An arginine on one helix of the target, an SCP2 domain-containing protein from Chloroflexota, paired with two acidic side chains of the starting design, a helical minibinder of 73 residues. Every structure and outcome here is a computational prediction, and none was measured in an assay.

Target sequence: MATREELREALADYVKRGQANERVRRTLKNWNCVMHLQAEDVPGASFTMTITDGELGEIQDGLVGDAADLIIRGNSEDLANIFWGDENPASNYMQGAIKVQGSQDDVMRLDAMAMFIFLDR

Starting binder: MESLAELYERFTKIAKKLLEEAGEEFEFDPEKFTKDDVLDLLEEVIEAVSGHNFEALIKLVSIAYDFYKYYNS

Predicted starting complex, target first:
Amino acid sequence: MATREELREALADYVKRGQANERVRRTLKNWNCVMHLQAEDVPGASFTMTITDGELGEIQDGLVGDAADLIIRGNSEDLANIFWGDENPASNYMQGAIKVQGSQDDVMRLDAMAMFIFLDR
Amino acid sequence: MESLAELYERFTKIAKKLLEEAGEEFEFDPEKFTKDDVLDLLEEVIEAVSGHNFEALIKLVSIAYDFYKYYNS
């Protein structure tokens, strides 16, 4: 189990690396997405990650906005491990551990962004 | 753990199929396939395949993660 603070640290680091990644910016430049992340086992461990024209914003506490384009749910440890790059983020690999709800295009872009961030270090 | 050659073969097979479906050609040298080459190919495929063949693209991303594990093992 990861704490709310540990999960937030993983997400903040992921966002910082994404903000610095030129492949994310250029490949995903037309991508606009509001993402809600919920750790189902830790009360108050909910976050919002937004990308606007390929630019990741700072991680926000709570579920910001009326709705999200992607909803990512799972336990705190699995979510933290994914955003640190310790587990494969691809939706087919994480059967039942992480639930991702959204369009196929948004899911594909999320997975691609993760690979750019993890491989391009 | 899968060898680099096995990873490369699986990755390029899928990537080539996707690029050919988009009307592009891919030529590669399996002895010189680096981490940057994986990233360049992934970027090219994503730009070319825009919304088509989602299952194949997810497999490609999964193989890219296996490269990540290989390079960080």

That arginine, target R23, met D40 and E43 on the binder's second helix. Binder helices 2 and 3 covered the target's hydrophobic M115, F116, F118 and L119, and helix 3 also reached its G85 to N88 loop. Each variant was made from, and compared with, the parent sequence, meaning the best design so far.

## Variant 1

With L39->Y + E43->Q + A64->L + Y68->A, predicted binding was far weaker. The set removed the charge that binder E43 offered to target R23 and R26, and resized three side chains facing the hydrophobic patch. The binder could not be placed reliably, so the cause remained unclear.

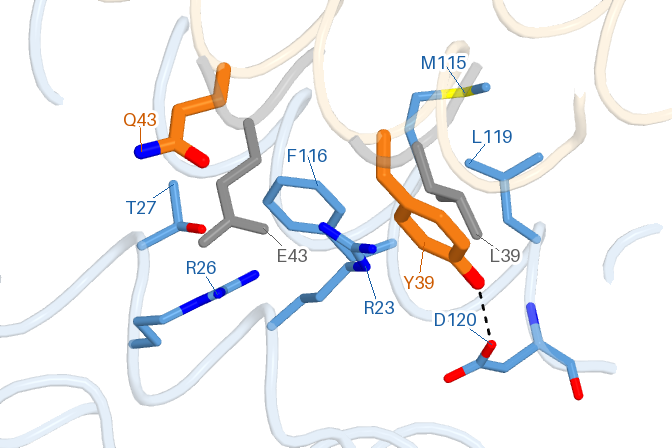
L39->Y + E43->Q near target R23, R26 and F116, with old side chains gray, new ones orange and target residues blue. Each close-up shows one of several predicted models, with close polar atoms joined by dashes; the text goes by what most predictions agree on, which may be fewer bonds.

## Variant 2

L39->W alone ranked far lower. On helix 2, the leucine had nestled among target R23, F116, L119 and D120. No dependable pose emerged, but tryptophan may have been too bulky for that space.

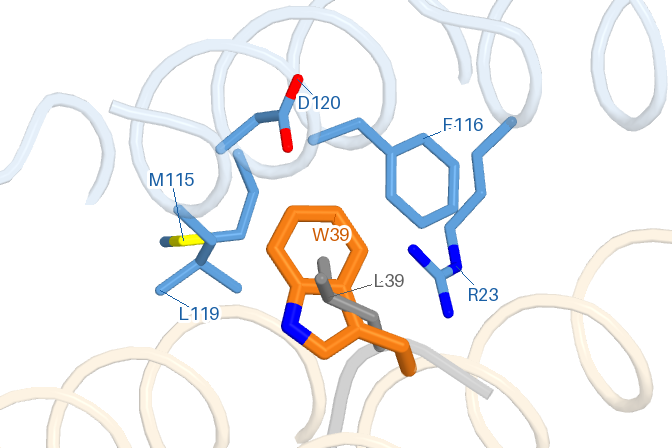
L39->W beside target R23, F116 and L119.

## Variant 3

V61->F raised predicted affinity. This helix 3 valine had touched target D111 and M115; phenylalanine kept both and reached M108 and A112. The ring probably filled room that valine left empty, although binder L42 and L57 each lost a contact. The substitution was carried forward.

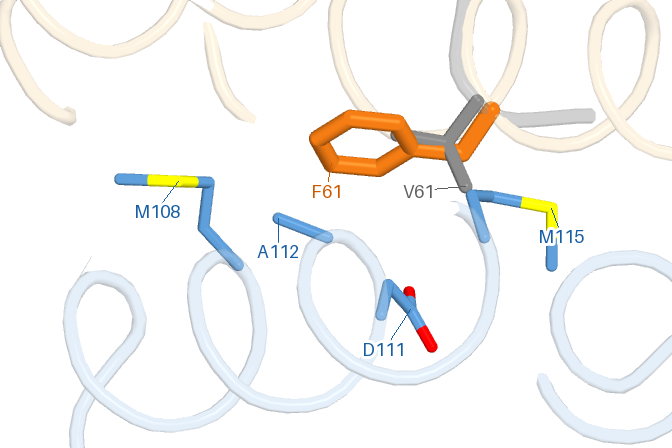
V61->F against target M108, D111, A112 and M115.

## Variant 4

L39->A + I46->V + I58->M + Y71->I ranked higher and became the parent sequence. On helix 2, the smaller A39 and V46 withdrew from target F116. On helix 3, flexible M58 kept target M94 and exchanged A90 for M108 and D111, while I71 made no lasting contact. No single substitution could be credited.

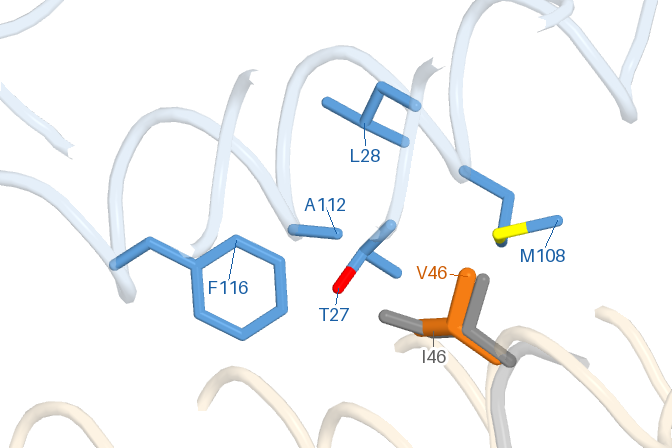
I46->V near target T27, M108, A112 and F116.

## Variant 5

Y68->K made the design much less likely to bind, by the model. The helix 3 tyrosine had rested against target F118. Losing that aromatic pairing is a plausible cause, though there was no trustworthy structure to show where lysine went.

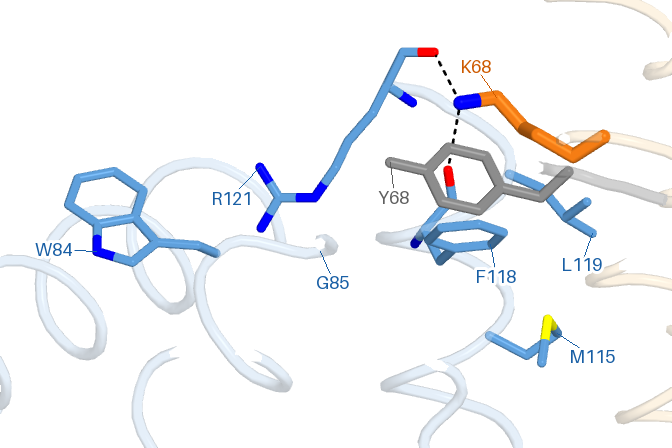
Y68->K beside target F118 and L119.

## Variant 6

Predicted binding grew stronger with D36->E + G51->P + F67->L, and all three were kept. In the binder's loop, proline settled against target Q104 and D105, which glycine had only grazed, and it may also have stiffened the backbone. Binder E36 still only brushed target R23, and L67 gave up contact with target L119. Elsewhere, binder D66 gained a hydrogen bond to target N88. The three contributions were not separated.

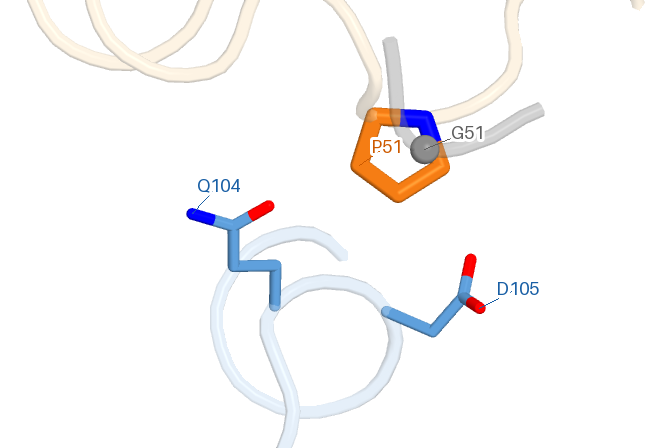
G51->P next to target Q104 and D105.

## Variant 7

Y68->K, applied to the new parent sequence, ranked far worse. Lysine still lay against target F118 and L119, and even added hydrogen bonds to the backbone of F118 and R121. These apparently could not replace a broad ring covering a hydrophobic surface.

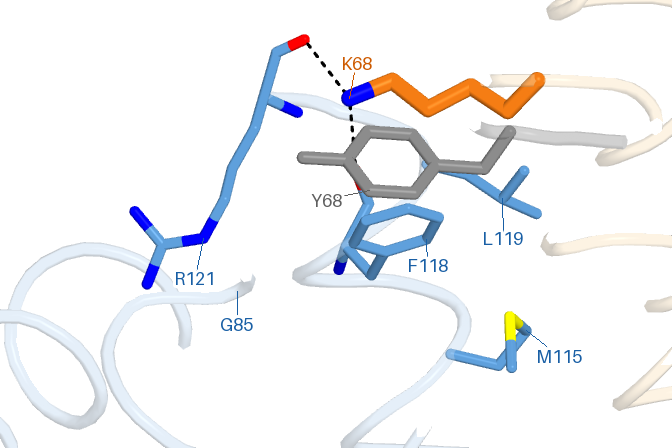
Y68->K among target F118, L119 and R121.

## Variant 8

Predicted affinity fell with M58->Y. Tyrosine retained methionine's contacts with target Y93, M94 and D111 and added V107, but binder D66 lost its hydrogen bond to target N88. A rigid ring may fit here less comfortably than a pliable chain.

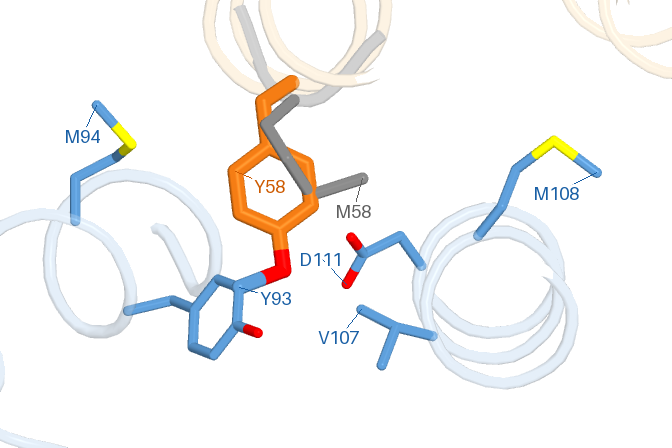
M58->Y facing target Y93, M94, V107 and D111.

## Variant 9

The combination K35->F + K59->R + F61->L + Y68->G ranked much lower. Binder L61 no longer reached target M108 or A112, G68 scarcely met target F118, and F35 lacked lysine's hydrogen bond to the target R121 backbone. Given the earlier single substitutions, the rings lost at 61 and 68 were likely contributors.

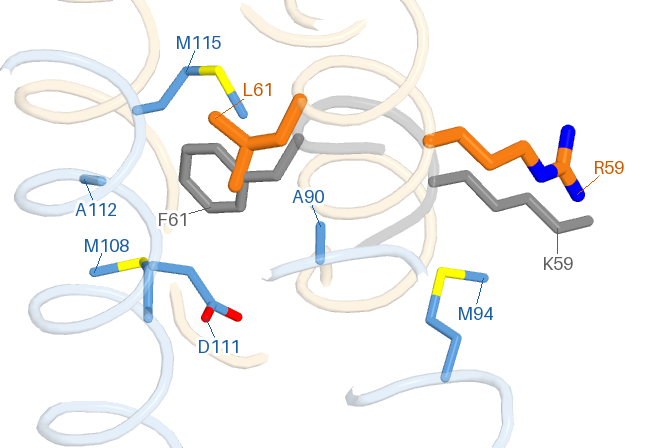
F61->L + K59->R near target M94, M108, D111 and M115.

## Variant 10

E36->K + E43->M + F54->I + S62->P greatly weakened predicted binding. Binder M43 touched target R23 and R26 but, being neutral, formed no salt bridges. Binder I54 left target Y93 and V107, and P62 lost serine's hydrogen bonds to target N88. Proline could also have strained helix 3.

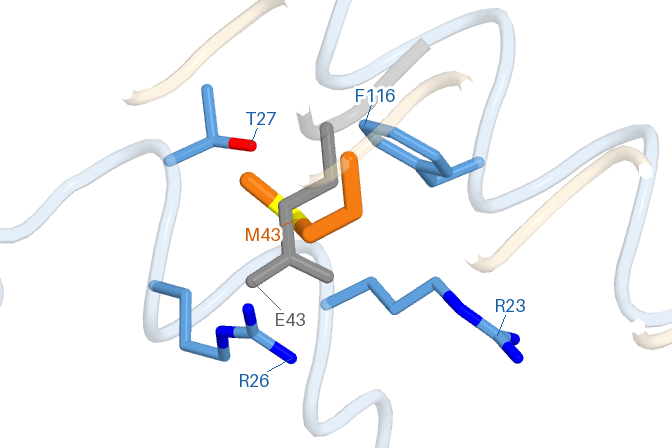
E43->M beside target R23, R26, T27 and F116.

## Variant 11

After E9->Q + K35->V + Y68->K, the model judged binding far less likely. Binder position 9 stayed out of the interface, and V35 lost the hydrogen bond to target R121. Binder K68 bonded to the target backbone again, yet its effect alone made it the leading suspect.

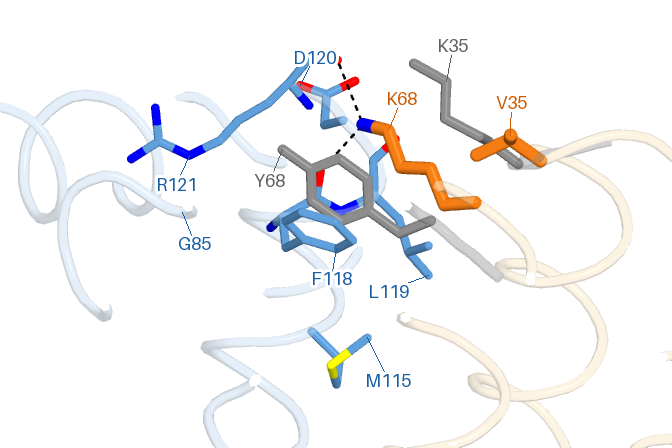
Y68->K + K35->V around target F118, L119 and R121.

## Variant 12

K35->Q + F54->L + L57->H + M58->W sharply lowered predicted affinity. Binder W58 touched target N92 in place of Y93, M94 and D111, suggesting that it did not fit methionine's niche. Binder L54 also lost target Y93 and V107, and the more polar H57 now faced target M108.

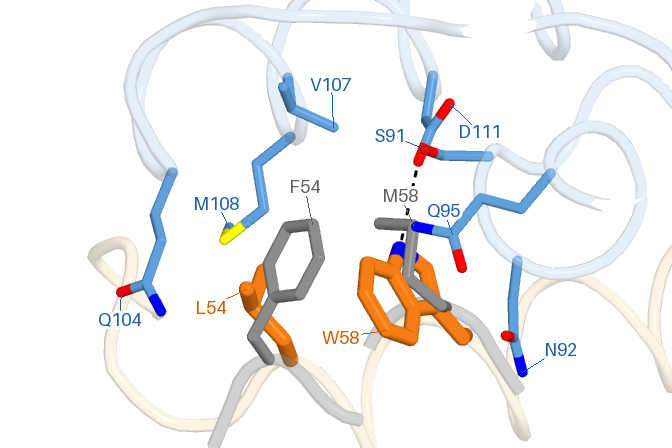
M58->W + F54->L with target N92, Q104, V107 and M108.

## Variant 13

The variant carrying E27->K + D37->E + P51->I + Y65->H ranked far worse. No reliable complex was available to explain why. Binder E27 and D37 had made no persistent contacts, so suspicion fell on P51 and on Y65, which had hydrogen-bonded to the backbone of target G85, D86 and E87.

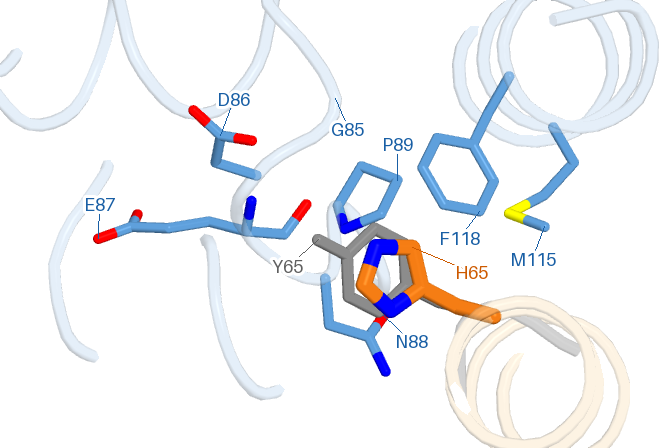
Y65->H by target G85, D86, E87 and N88.

## Variant 14

E47->K left predicted binding essentially unchanged. Both side chains merely skimmed target T27 from helix 2, which probably explains why a reversal of charge was tolerated. The parent sequence kept E47.

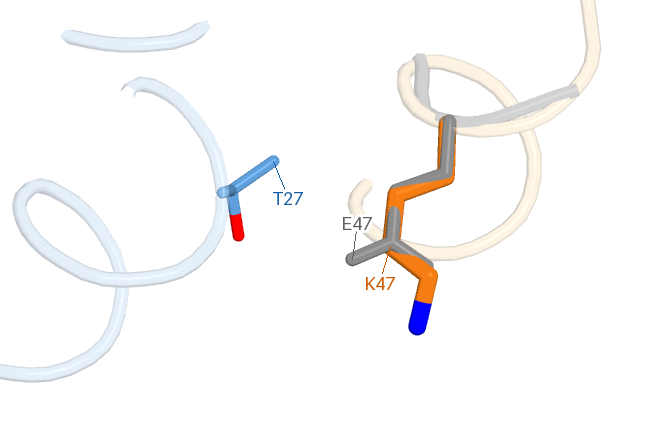
E47->K next to target T27.

## Variant 15

With E47->Y + F54->H + M58->Y + Y65->H, predicted affinity dropped steeply. The shorter H65 lost the binder's hydrogen bonds to the target loop backbone, and Y58 lost target Y93 and M94. New hydrogen bonds, from H54 to target Q104 and D105 and from Y58 to target D111, evidently did not compensate.

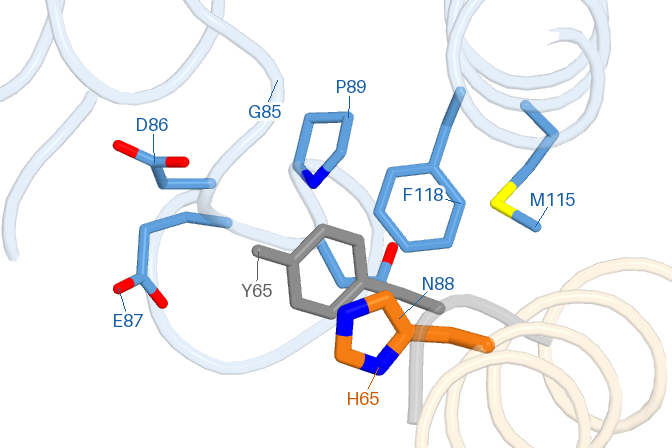
Y65->H near target G85, N88, M115 and F118.

## Variant 16

V38->I ranked about level with the parent sequence and was not adopted. Either helix 2 side chain leaned on target L119, and the extra methyl group found no new partner.

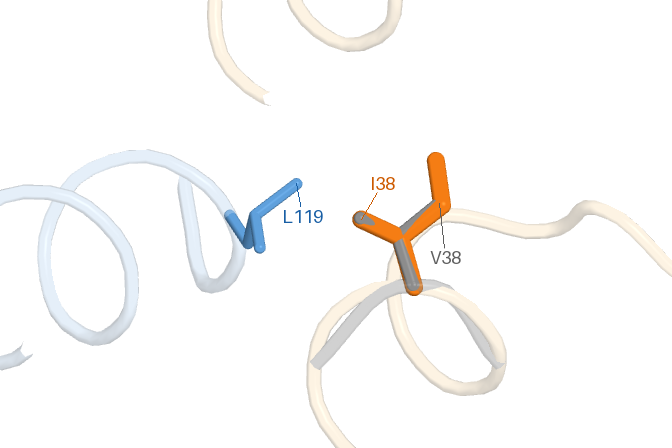
V38->I against target L119.

## Variant 17

K35->M + A39->F + D40->E + Y65->F gave much weaker predicted binding. Binder F65 preserved the ring's packing but, lacking a hydroxyl, made no hydrogen bonds to the target loop. That loss was not isolated: binder E40 also gave up the salt bridge with target R23, and position 39 again carried a bulky ring.

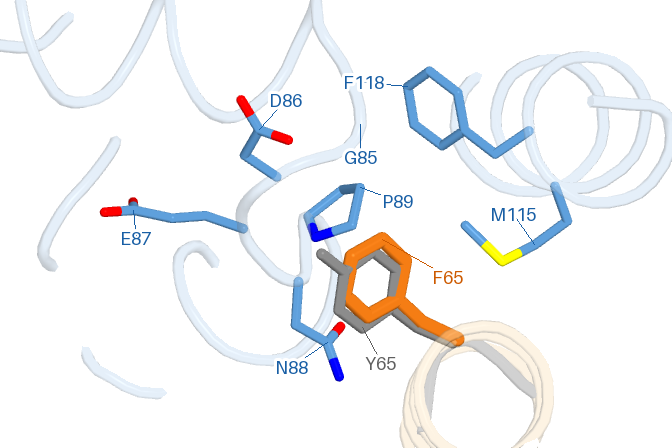
Y65->F beside target G85, D86, E87 and P89.

## Variant 18

D40->E + E43->Q + L57->A was far less likely to bind, according to the model. Binder Q43 hydrogen-bonded to target R23 and T27, but the salt bridges from both 40 and 43 were gone. Charge pairing may therefore matter, although the smaller A57, still touching target M108, could have contributed.

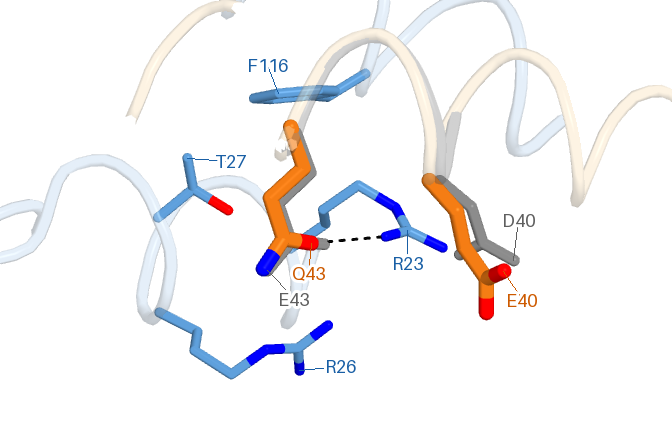
E43->Q + D40->E facing target R23, R26 and T27.

## Variant 19

E47->K + P51->I + Y68->K ranked far below the parent sequence. Binder I51 kept target D105 but lost Q104, and K68 again lay on target F118 and L119. Since E47->K alone had changed little, while Y68->K alone had been very costly, the latter could account for the drop.

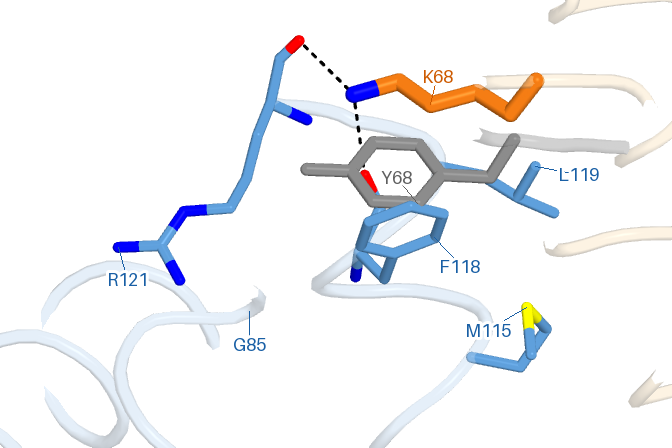
Y68->K near target M115, F118, L119 and R121.

## The final design

Variant 6 was the best overall and ranked far better than the start. It carried D36->E + L39->A + I46->V + G51->P + I58->M + V61->F + F67->L + Y71->I.

Final binder: MESLAELYERFTKIAKKLLEEAGEEFEFDPEKFTKEDVADLLEEVVEAVSPHNFEALMKLFSIAYDLYKYINS

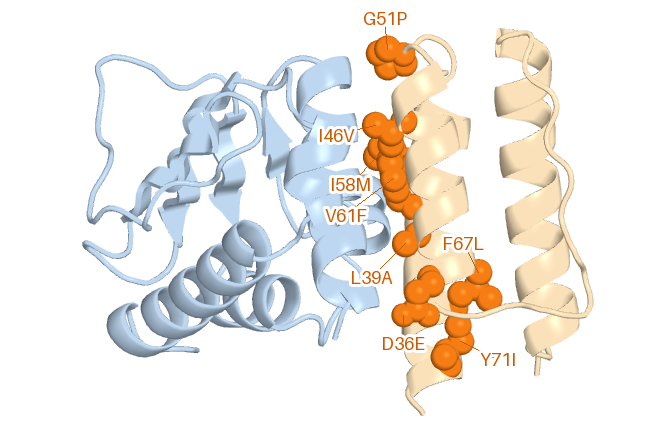
The final complex, with the target pale blue, the binder pale orange and side chains that differ from the start as orange spheres.

The predictions favored aromatic side chains along binder helix 3. Single substitutions supported F61, against target M108, D111 and A112, and Y68, over target F118 and L119. They also favored flexible M58 over tyrosine beside target Y93 and M94.

Evidence elsewhere came from combined substitutions and was less certain. It pointed to binder Y65 and S62 offering hydrogen bonds to the target's G85 to N88 loop, acidic D40 and E43 facing the target's arginines, and P51 and F54 packing around target Q104.

Binder positions 38 and 47 each tolerated the one substitution tested alone. The predictions argued against large rings at binder positions 39 and 58, lysine or very small residues at 68 and, more tentatively, removing the charge at 43 or the hydroxyl at 65.